Substitutions in a nanobody modelled against a cyanobacterial DUF4926 domain-containing protein

Target sequence: MSKKIKIGEQVTLVENLPDLGLFRGQVGTVVQEYEPGVYDVEFRFLSGRDQLIVTTLRSGMLMPLHPVKR

Starting nanobody sequence: EVQLVESGGGLVQAGGSLRLSCAASGSISSSLTVGWYRQAPGKQRVVVASIARSGRTGYSNSVKGRFTISRDNAKNTVYLQMNSLKPEDTAVYYCWLFDAGFKSYWGQGTQVTVSS

Co-folded model of the target and the binder:
């Protein structure tokens, strides 16, 4: 099944990326679709808006934060 | 096994500029992210700027508007233009690459010292 990921939506990582200091369940914001099924995602760290990493990830690494709302 | 070599660090007066360069031994165009971290004395190493494979950039709030990350994929080189430098920018700056296999590679670091 394909995931429905929309620009501006919050997503979570589905597995750890320890070399980025990011872990499963970490919340990021989708900022654009670079290629079909490939997204740029912004992740913010401990000090909130002070530290930001932008990276390009395939949809298989991401899940909408609330895939079943309500 | 990407090797990263930084250059361009040094001593500069407050308000001055430096341009850091980072030469990579492998292709940076296929990397998920490249960027720069810094570590001030007694502090954690923190991200300063990043550029995703798409070319999208991100900056820490403390450097936004003063620093510009860029890359030259043909030369396998990433840059950090640092303007309006402040004493609090004093740190060791590390080039960093996150590859498609989800592995990070680090340079050895270059010292930037900003005198008042």
């Amino acid at each position: 099944m394909s995931k429905k990921i929309k620009i501006g939506e919050q997503v979570t990582l589905v597995e750890n990326l320890p070399d980025l200091g990011l872990f499963r369940g970490q919340v990021g914001t989708v900022v654009q679709e670079y290629e079909p099924g490939v997204y740029d995602v912004e992740f913010r760290f401990l000090s909130g808006r002070d530290q930001l990493i932008v990276t390009t990830l395939r949809s298989g690494m991401l899940m909408p934060l609330h895939p079943v709302k309500r | 096994e990407v090797q990263l070599v930084e250059s361009g660090g040094g001593l500069v007066q407050a308000g001055g500029s430096l341009r850091l360069s980072c030469a990579a031994s492998g292709s940076i165009s296929s990397s998920l992210t490249v960027g720069w971290y810094r570590q001030a004395p007694g502090k954690q190493r923190v991200v300063v700027a990043s550029i995703a494979r798409s070319g999208r950039t991100g900056y820490s709030n403390s450097v936004k508007g003063r620093f510009t990350i860029s890359r030259d994929n043909a030369k396998n080189t990433v840059y950090l233009q640092m303007n309006s430098l402040k004493p609090e920018d004093t740190a060791v700056y590390y080039c960093w690459l996150f590859d498609a296999g989800f592995k990070s590679y680090w340079g050895q670091g270059t010292q930037v010292t900003v005198s008042s």

The site centred on a target strand running from L52 to L57, flanked by V31, Q32, Y34, D40 and E42, with D50 and Q51 in the preceding loop. The nanobody's CDR1 and CDR2 lay against this surface, while CDR3 reached target L17, D19, L20 and M61. All structures and binding effects described here, however plausible, were computed and not measured.

Residues are numbered sequentially along each chain, without an antibody numbering scheme. They belong to the nanobody unless marked as the target's. Each design was made from the running best, initially the starting sequence.

The first design combined L32Q and R53V, and their predicted effect was a large drop in affinity. L32 in CDR1 had hydrogen-bonded through its backbone to target T55 and T56, while R53 in CDR2 had rested against target Y34 and T56. The variant yielded no reliable binding arrangement, so neither new side chain could be assessed.

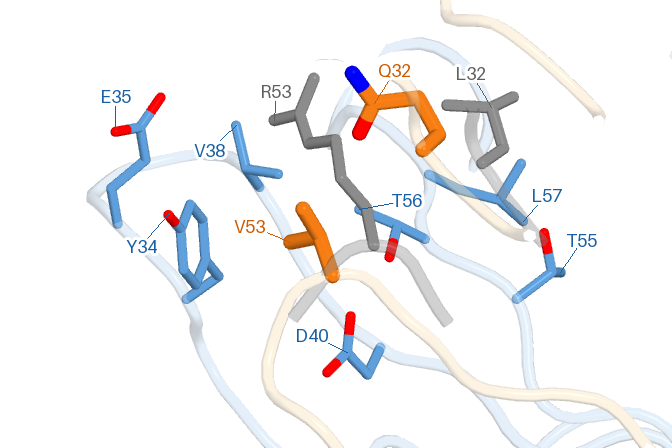
L32Q and R53V near target Y34, T55 and T56, with old side chains in gray, new ones in orange and target residues in blue. Dashes in these pictures mark polar contacts in a single prediction; the text follows the consensus of the predictions, so the two can differ.

Under S50Y and W96F, predicted affinity fell sharply. S50 in CDR2 had hydrogen-bonded to the backbone of target V54. The larger tyrosine instead reached target V31, E42, L52 and V54, while F96 in CDR3 lost the tryptophan's hold on target L20 and I53. The nanobody shifted and L32 lost its backbone bonds, suggesting that the new contacts came at the expense of strand pairing.

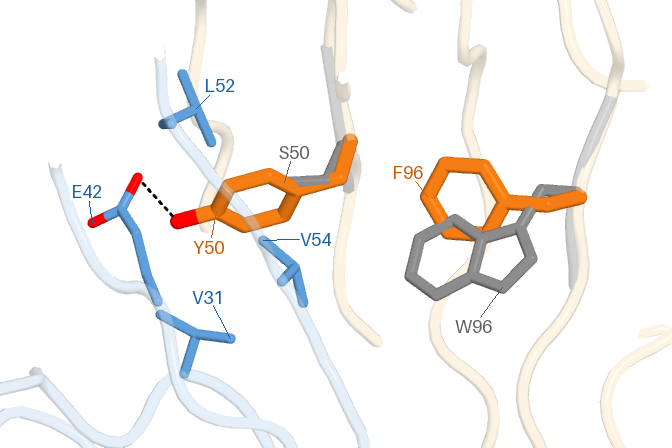
S50Y and W96F near target V31, E42, L52 and V54, with the old binder laid onto the new pose.

With W96Y and F98I, the modelled complex seemed more loosely bound. Y96 still met target L20 and I53, but I98 retained only L20 from the phenylalanine's patch of target L17, D19 and L20. S104 also lost its hydrogen bonds to target D19. The smaller side chains may have supported CDR3 less well.

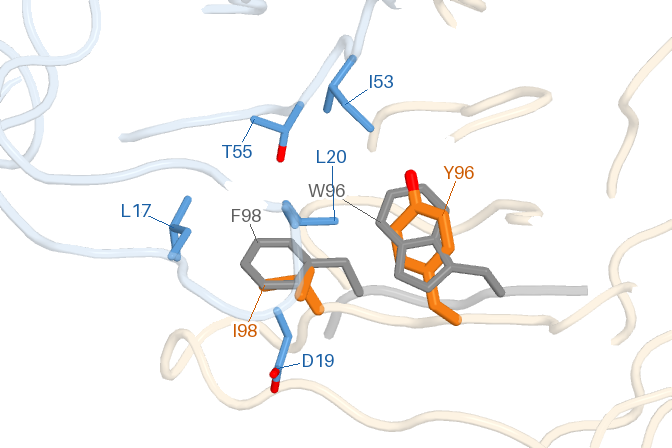
W96Y and F98I near target L17, D19, L20 and I53.

The T33V and S50R variant was predicted to perform far worse than the running best. Both substitutions removed hydroxyls from residues that had bonded to the backbone of target V54, and T33 had also bonded to target T55. No dependable complex emerged, possibly because arginine was difficult to fit so close to the strand.

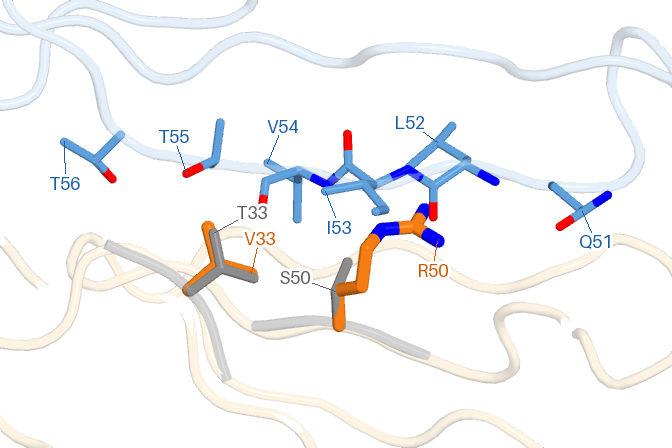
T33V and S50R near target V54 and T55, with the variant laid onto the earlier design's pose.

A52G and S54D made for a much worse predicted binder, with no settled placement on the target. In CDR2, A52 had sat against target V54 and T55, and S54 had hydrogen-bonded to target Q32 and D40. Glycine removed a packing methyl group, and aspartate would be expected to repel target D40.

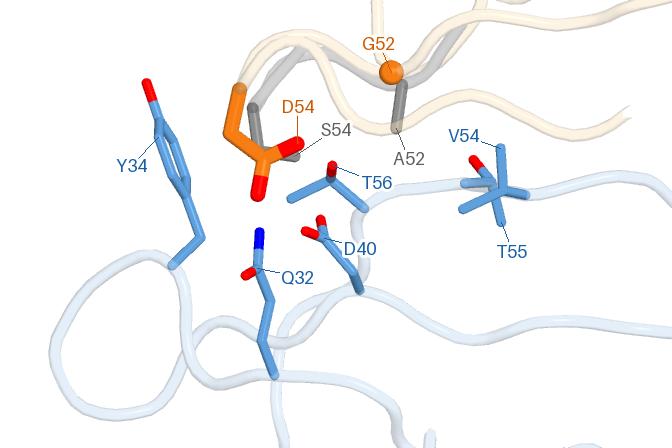
A52G and S54D near target Q32, D40, V54 and T55, with the variant laid onto the earlier design's pose.

The computed effect of R53Y and S104K was to lower affinity greatly. R53 had contacted target Y34 and T56, and S104 in CDR3 had bonded closely with target D19. Although lysine might seem a natural partner for that aspartate, the variant could not be placed with confidence, and the cause remained unresolved.

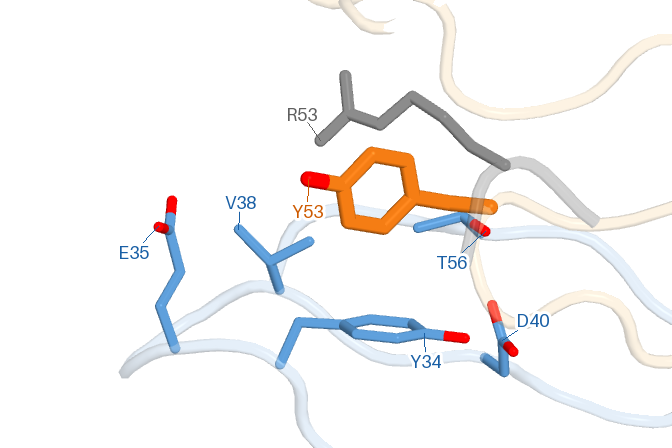
R53Y near target Y34, D40 and T56.

Under R56Y and G58A, both in CDR2, predicted affinity went up. Y56 kept the arginine's contacts with target V31 and V54 but gave up D40, which A52 now touched. Whereas G58 had only grazed the strand, alanine settled against target L52, I53 and V54. Both side chains plausibly suited this hydrophobic surface, and the pair was carried forward.

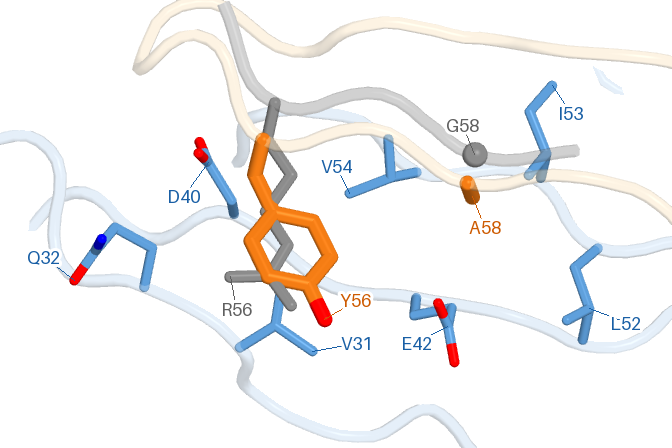
R56Y and G58A near target V31, D40, L52, I53 and V54.

With T57A and F98Y, the complex seemed more tightly bound in the prediction. Position 57 remained at the fringe of target V54, and Y98 lay on target D19 and L20 as the phenylalanine had. A58 gained contact with target E42, while framework V47 lost target Q51. These small differences did not explain the gain. Both substitutions joined the running best.

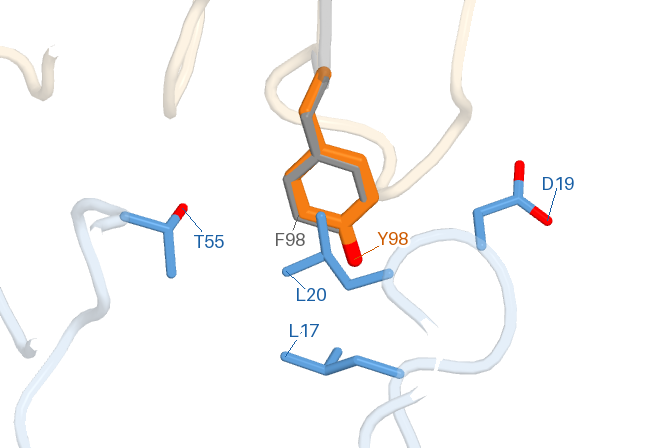
F98Y near target L17, D19 and L20.

The L32E and S54K variant performed far worse than the running best in the prediction. E32 lost the leucine's backbone bonds to target T56. K54 touched target Y34 but gave up the serine's contact with target Q32 and its bonds to D40. A nearby opposite charge apparently could not replace short, well-placed hydrogen bonds.

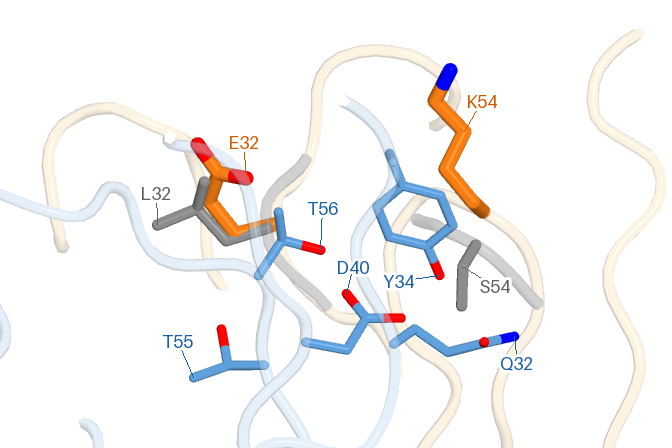
L32E and S54K near target Q32, Y34, D40 and T56.

S50I and Y56F were predicted to make a much poorer binder, and no credible complex was obtained. Each removed a hydroxyl, but only that of S50 had been bonded to the target, at the V54 backbone. Phenylalanine could in principle have preserved the packing of Y56 on target V31 and V54, making position 50 the likelier cause.

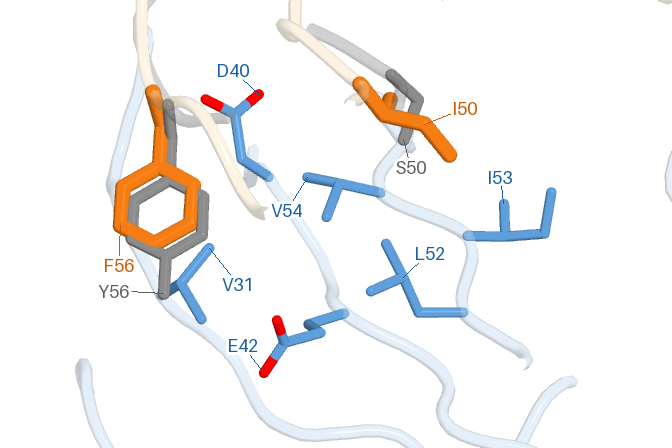
S50I and Y56F near target V31, E42 and V54.

S50G and Y98L had the predicted effect of sharply lowering affinity. Glycine could not supply the serine's bond to target V54, and L98 kept target L20 but lost D19. S54 also lost contact with target Q32. Because glycine adds no bulk, crowding alone was unlikely to account for the results at position 50.

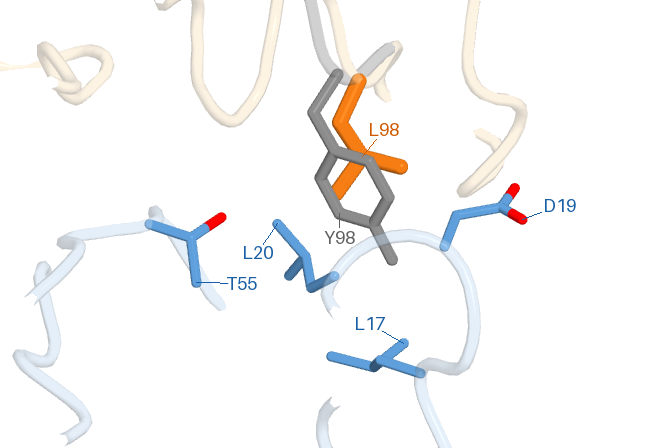
Y98L near target L17, D19 and L20.

Under S50I and I51V, computed affinity went down steeply. I50 rested on target L52 and I53 in place of the hydrogen bond to target V54, and V51 lost the isoleucine's marginal contact with that valine. The backbone pairing of L32 with target T56 also disappeared. Nonpolar packing seemed a poor exchange for polar bonds along the strand.

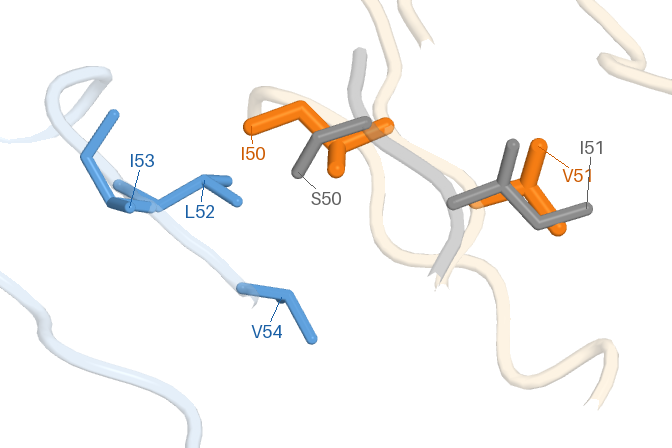
S50I and I51V near target L52, I53 and V54.

With A52G and Y98R, the modelled complex appeared far more loosely bound. G52 scarcely reached the target, whereas alanine had fitted against target D40, V54 and T55. R98 left target D19 and L20 to bond with the backbone of target T56, and L32 lost its own bonds to that residue. The arginine may have competed with CDR1 for the strand.

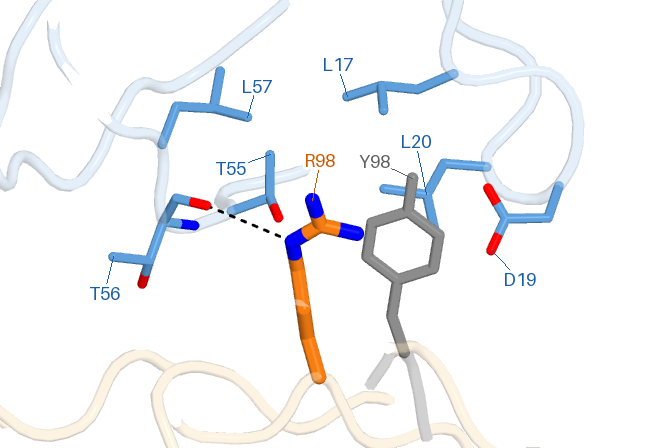
Y98R near target D19, L20 and T56.

The I51V and Y59H variant was expected to bind less well than the running best. Before and after substitution, these CDR2 positions only brushed target V54 and L52, respectively. However, S54 lost contact with target Q32 and A58 with target L52, suggesting an indirect effect on the loop's shape.

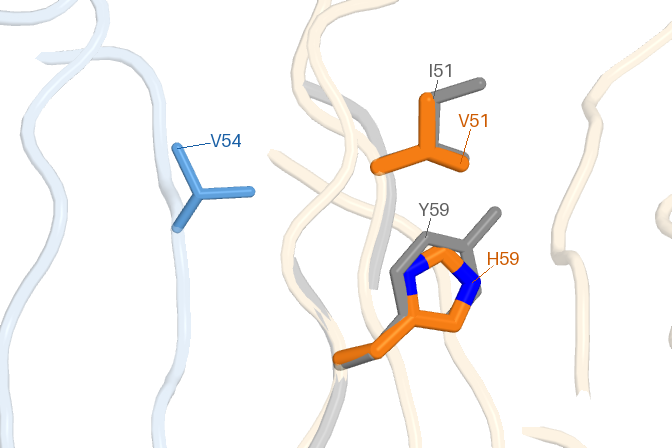
I51V and Y59H, shown with target V54.

L32S and T33V made for a worse predicted binder. S32 kept the backbone bonds to target T56 and added a side-chain bond and packing there. V33 lay against target V54 and T55 but lacked the threonine's bond to the V54 backbone. The contacts did not clearly explain the decline, although leucine may have helped to shape CDR1.

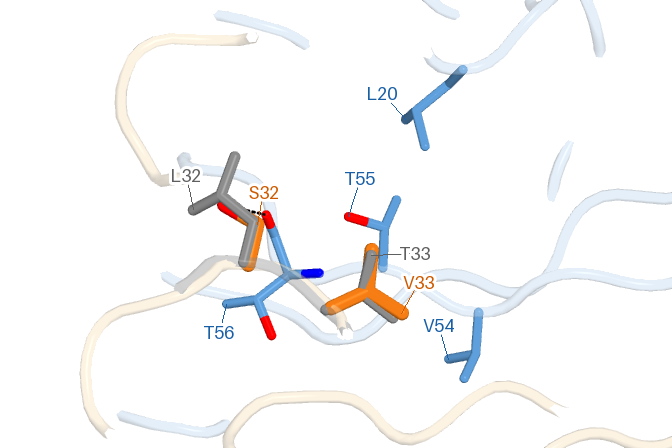
L32S and T33V near target V54, T55 and T56.

The predicted effect of T33A and D99S was to raise affinity. A33 stayed against target T55 without the threonine's bond to target V54, so that bond appeared dispensable. Neither residue at position 99 in CDR3 made lasting target contact. Elsewhere, L32 packed against target T56 and Y56 bonded to target E42, though Y98 lost target D19. A smaller residue at 33 may have eased the fit, or removing a negative charge may have helped near an acidic site. Both substitutions were retained.

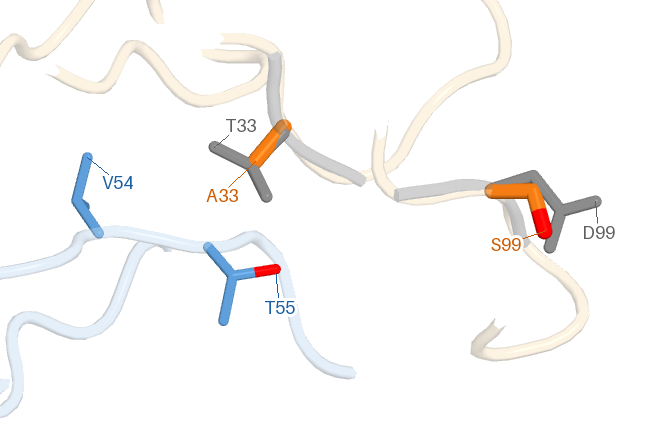
T33A and D99S, shown with target V54 and T55.

Under G55Y and A58L, predicted affinity went down. Y55 made no persistent contact where glycine had skirted target D40. L58 added target I53 to the alanine's contacts with target E42, L52 and V54, but framework N61 lost its backbone bond to target D50. The added bulk, or the loss of a flexible glycine, may have disturbed the seating of CDR2.

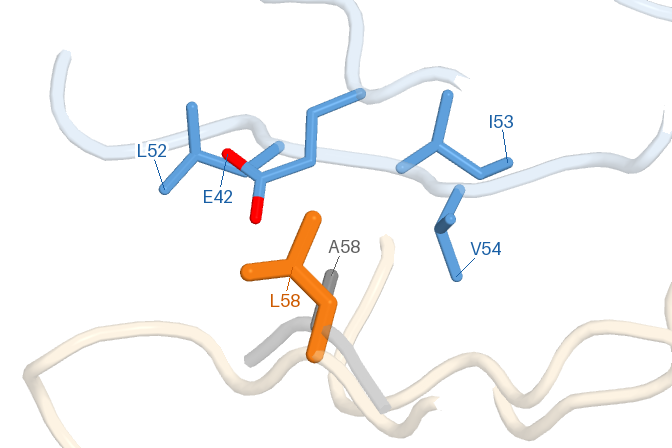
A58L near target E42, L52, I53 and V54.

With Y59N and S104R, the predicted complex seemed much more loosely bound. Position 59 remained peripheral, near target L52. R104 touched target D19 and L20 and still bonded to the D19 backbone, but the bond from its own backbone was gone, and L32 loosened its hold on target T56. As with lysine, positive charge here brought no evident benefit.

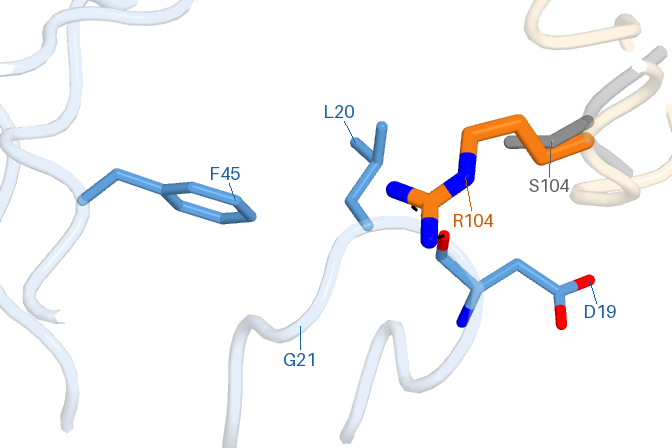
S104R near target D19 and L20.

The L32K and S50R variant was predicted to perform far worse than the running best. Long, charged side chains replaced the residues that had bonded to target T56 and V54, respectively. No trustworthy binding arrangement was found, consistent with both positions helping to secure the nanobody to the strand.

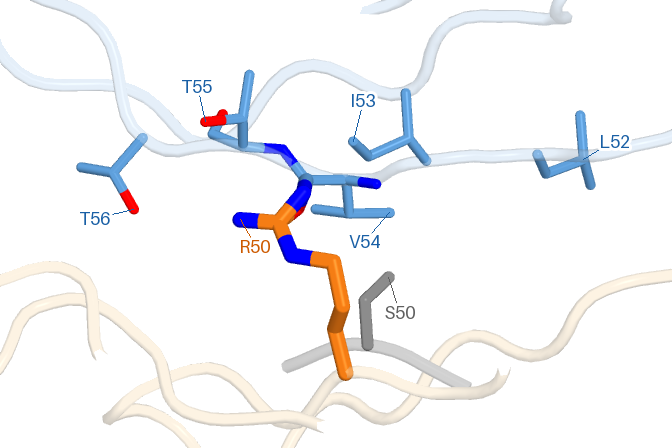
S50R near target L52, I53 and V54.

The best design overall carried T33A, R56Y, T57A, G58A, F98Y and D99S. It was predicted to bind far better than the starting nanobody, with a confidently modelled interface.

Final sequence: EVQLVESGGGLVQAGGSLRLSCAASGSISSSLAVGWYRQAPGKQRVVVASIARSGYAAYSNSVKGRFTISRDNAKNTVYLQMNSLKPEDTAVYYCWLYSAGFKSYWGQGTQVTVSS

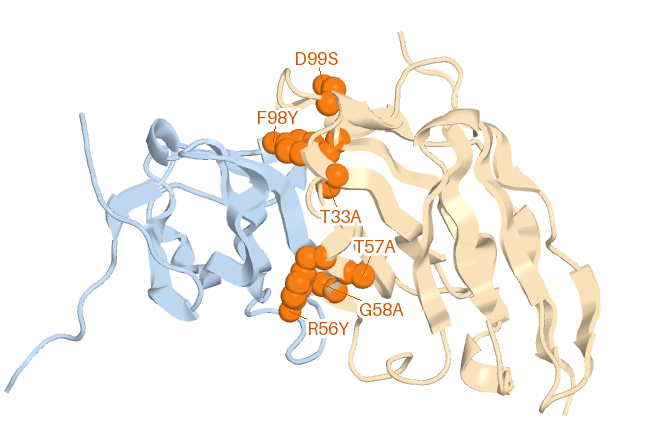
The whole final complex, with the target in pale blue, the binder in pale orange and side chains that differ from the start as orange spheres.

Because substitutions were always made in pairs, preferences at individual positions remained inferences. The predictions favored close hydrogen bonding along the target strand and its preceding loop, from the L32 backbone to target T56, from S50 to the backbone of target V54, and from the N61 backbone to target D50. Every design that replaced L32 or S50 fared worse. Small side chains suited the surrounding positions, with alanine at 33, 52 and 58 and serine at 54 facing target D40. R53 lay against target Y34 and T56, and Y56 combined packing on target V31 and V54 with a bond to target E42.

In CDR3, the predictions favored aromatic residues over the hydrophobic patch, with W96 on target L20 and I53, Y98 on target L20 and F102 on target L17 and M61, alongside a short serine at 104 bonded to target D19. They disfavored designs with glycine at 52, extra bulk at 55 and 58, nonaromatic residues at 98, or long basic side chains at 50, 54 and 104. Additional contacts were generally of little predicted value when existing backbone hydrogen bonds were lost with them.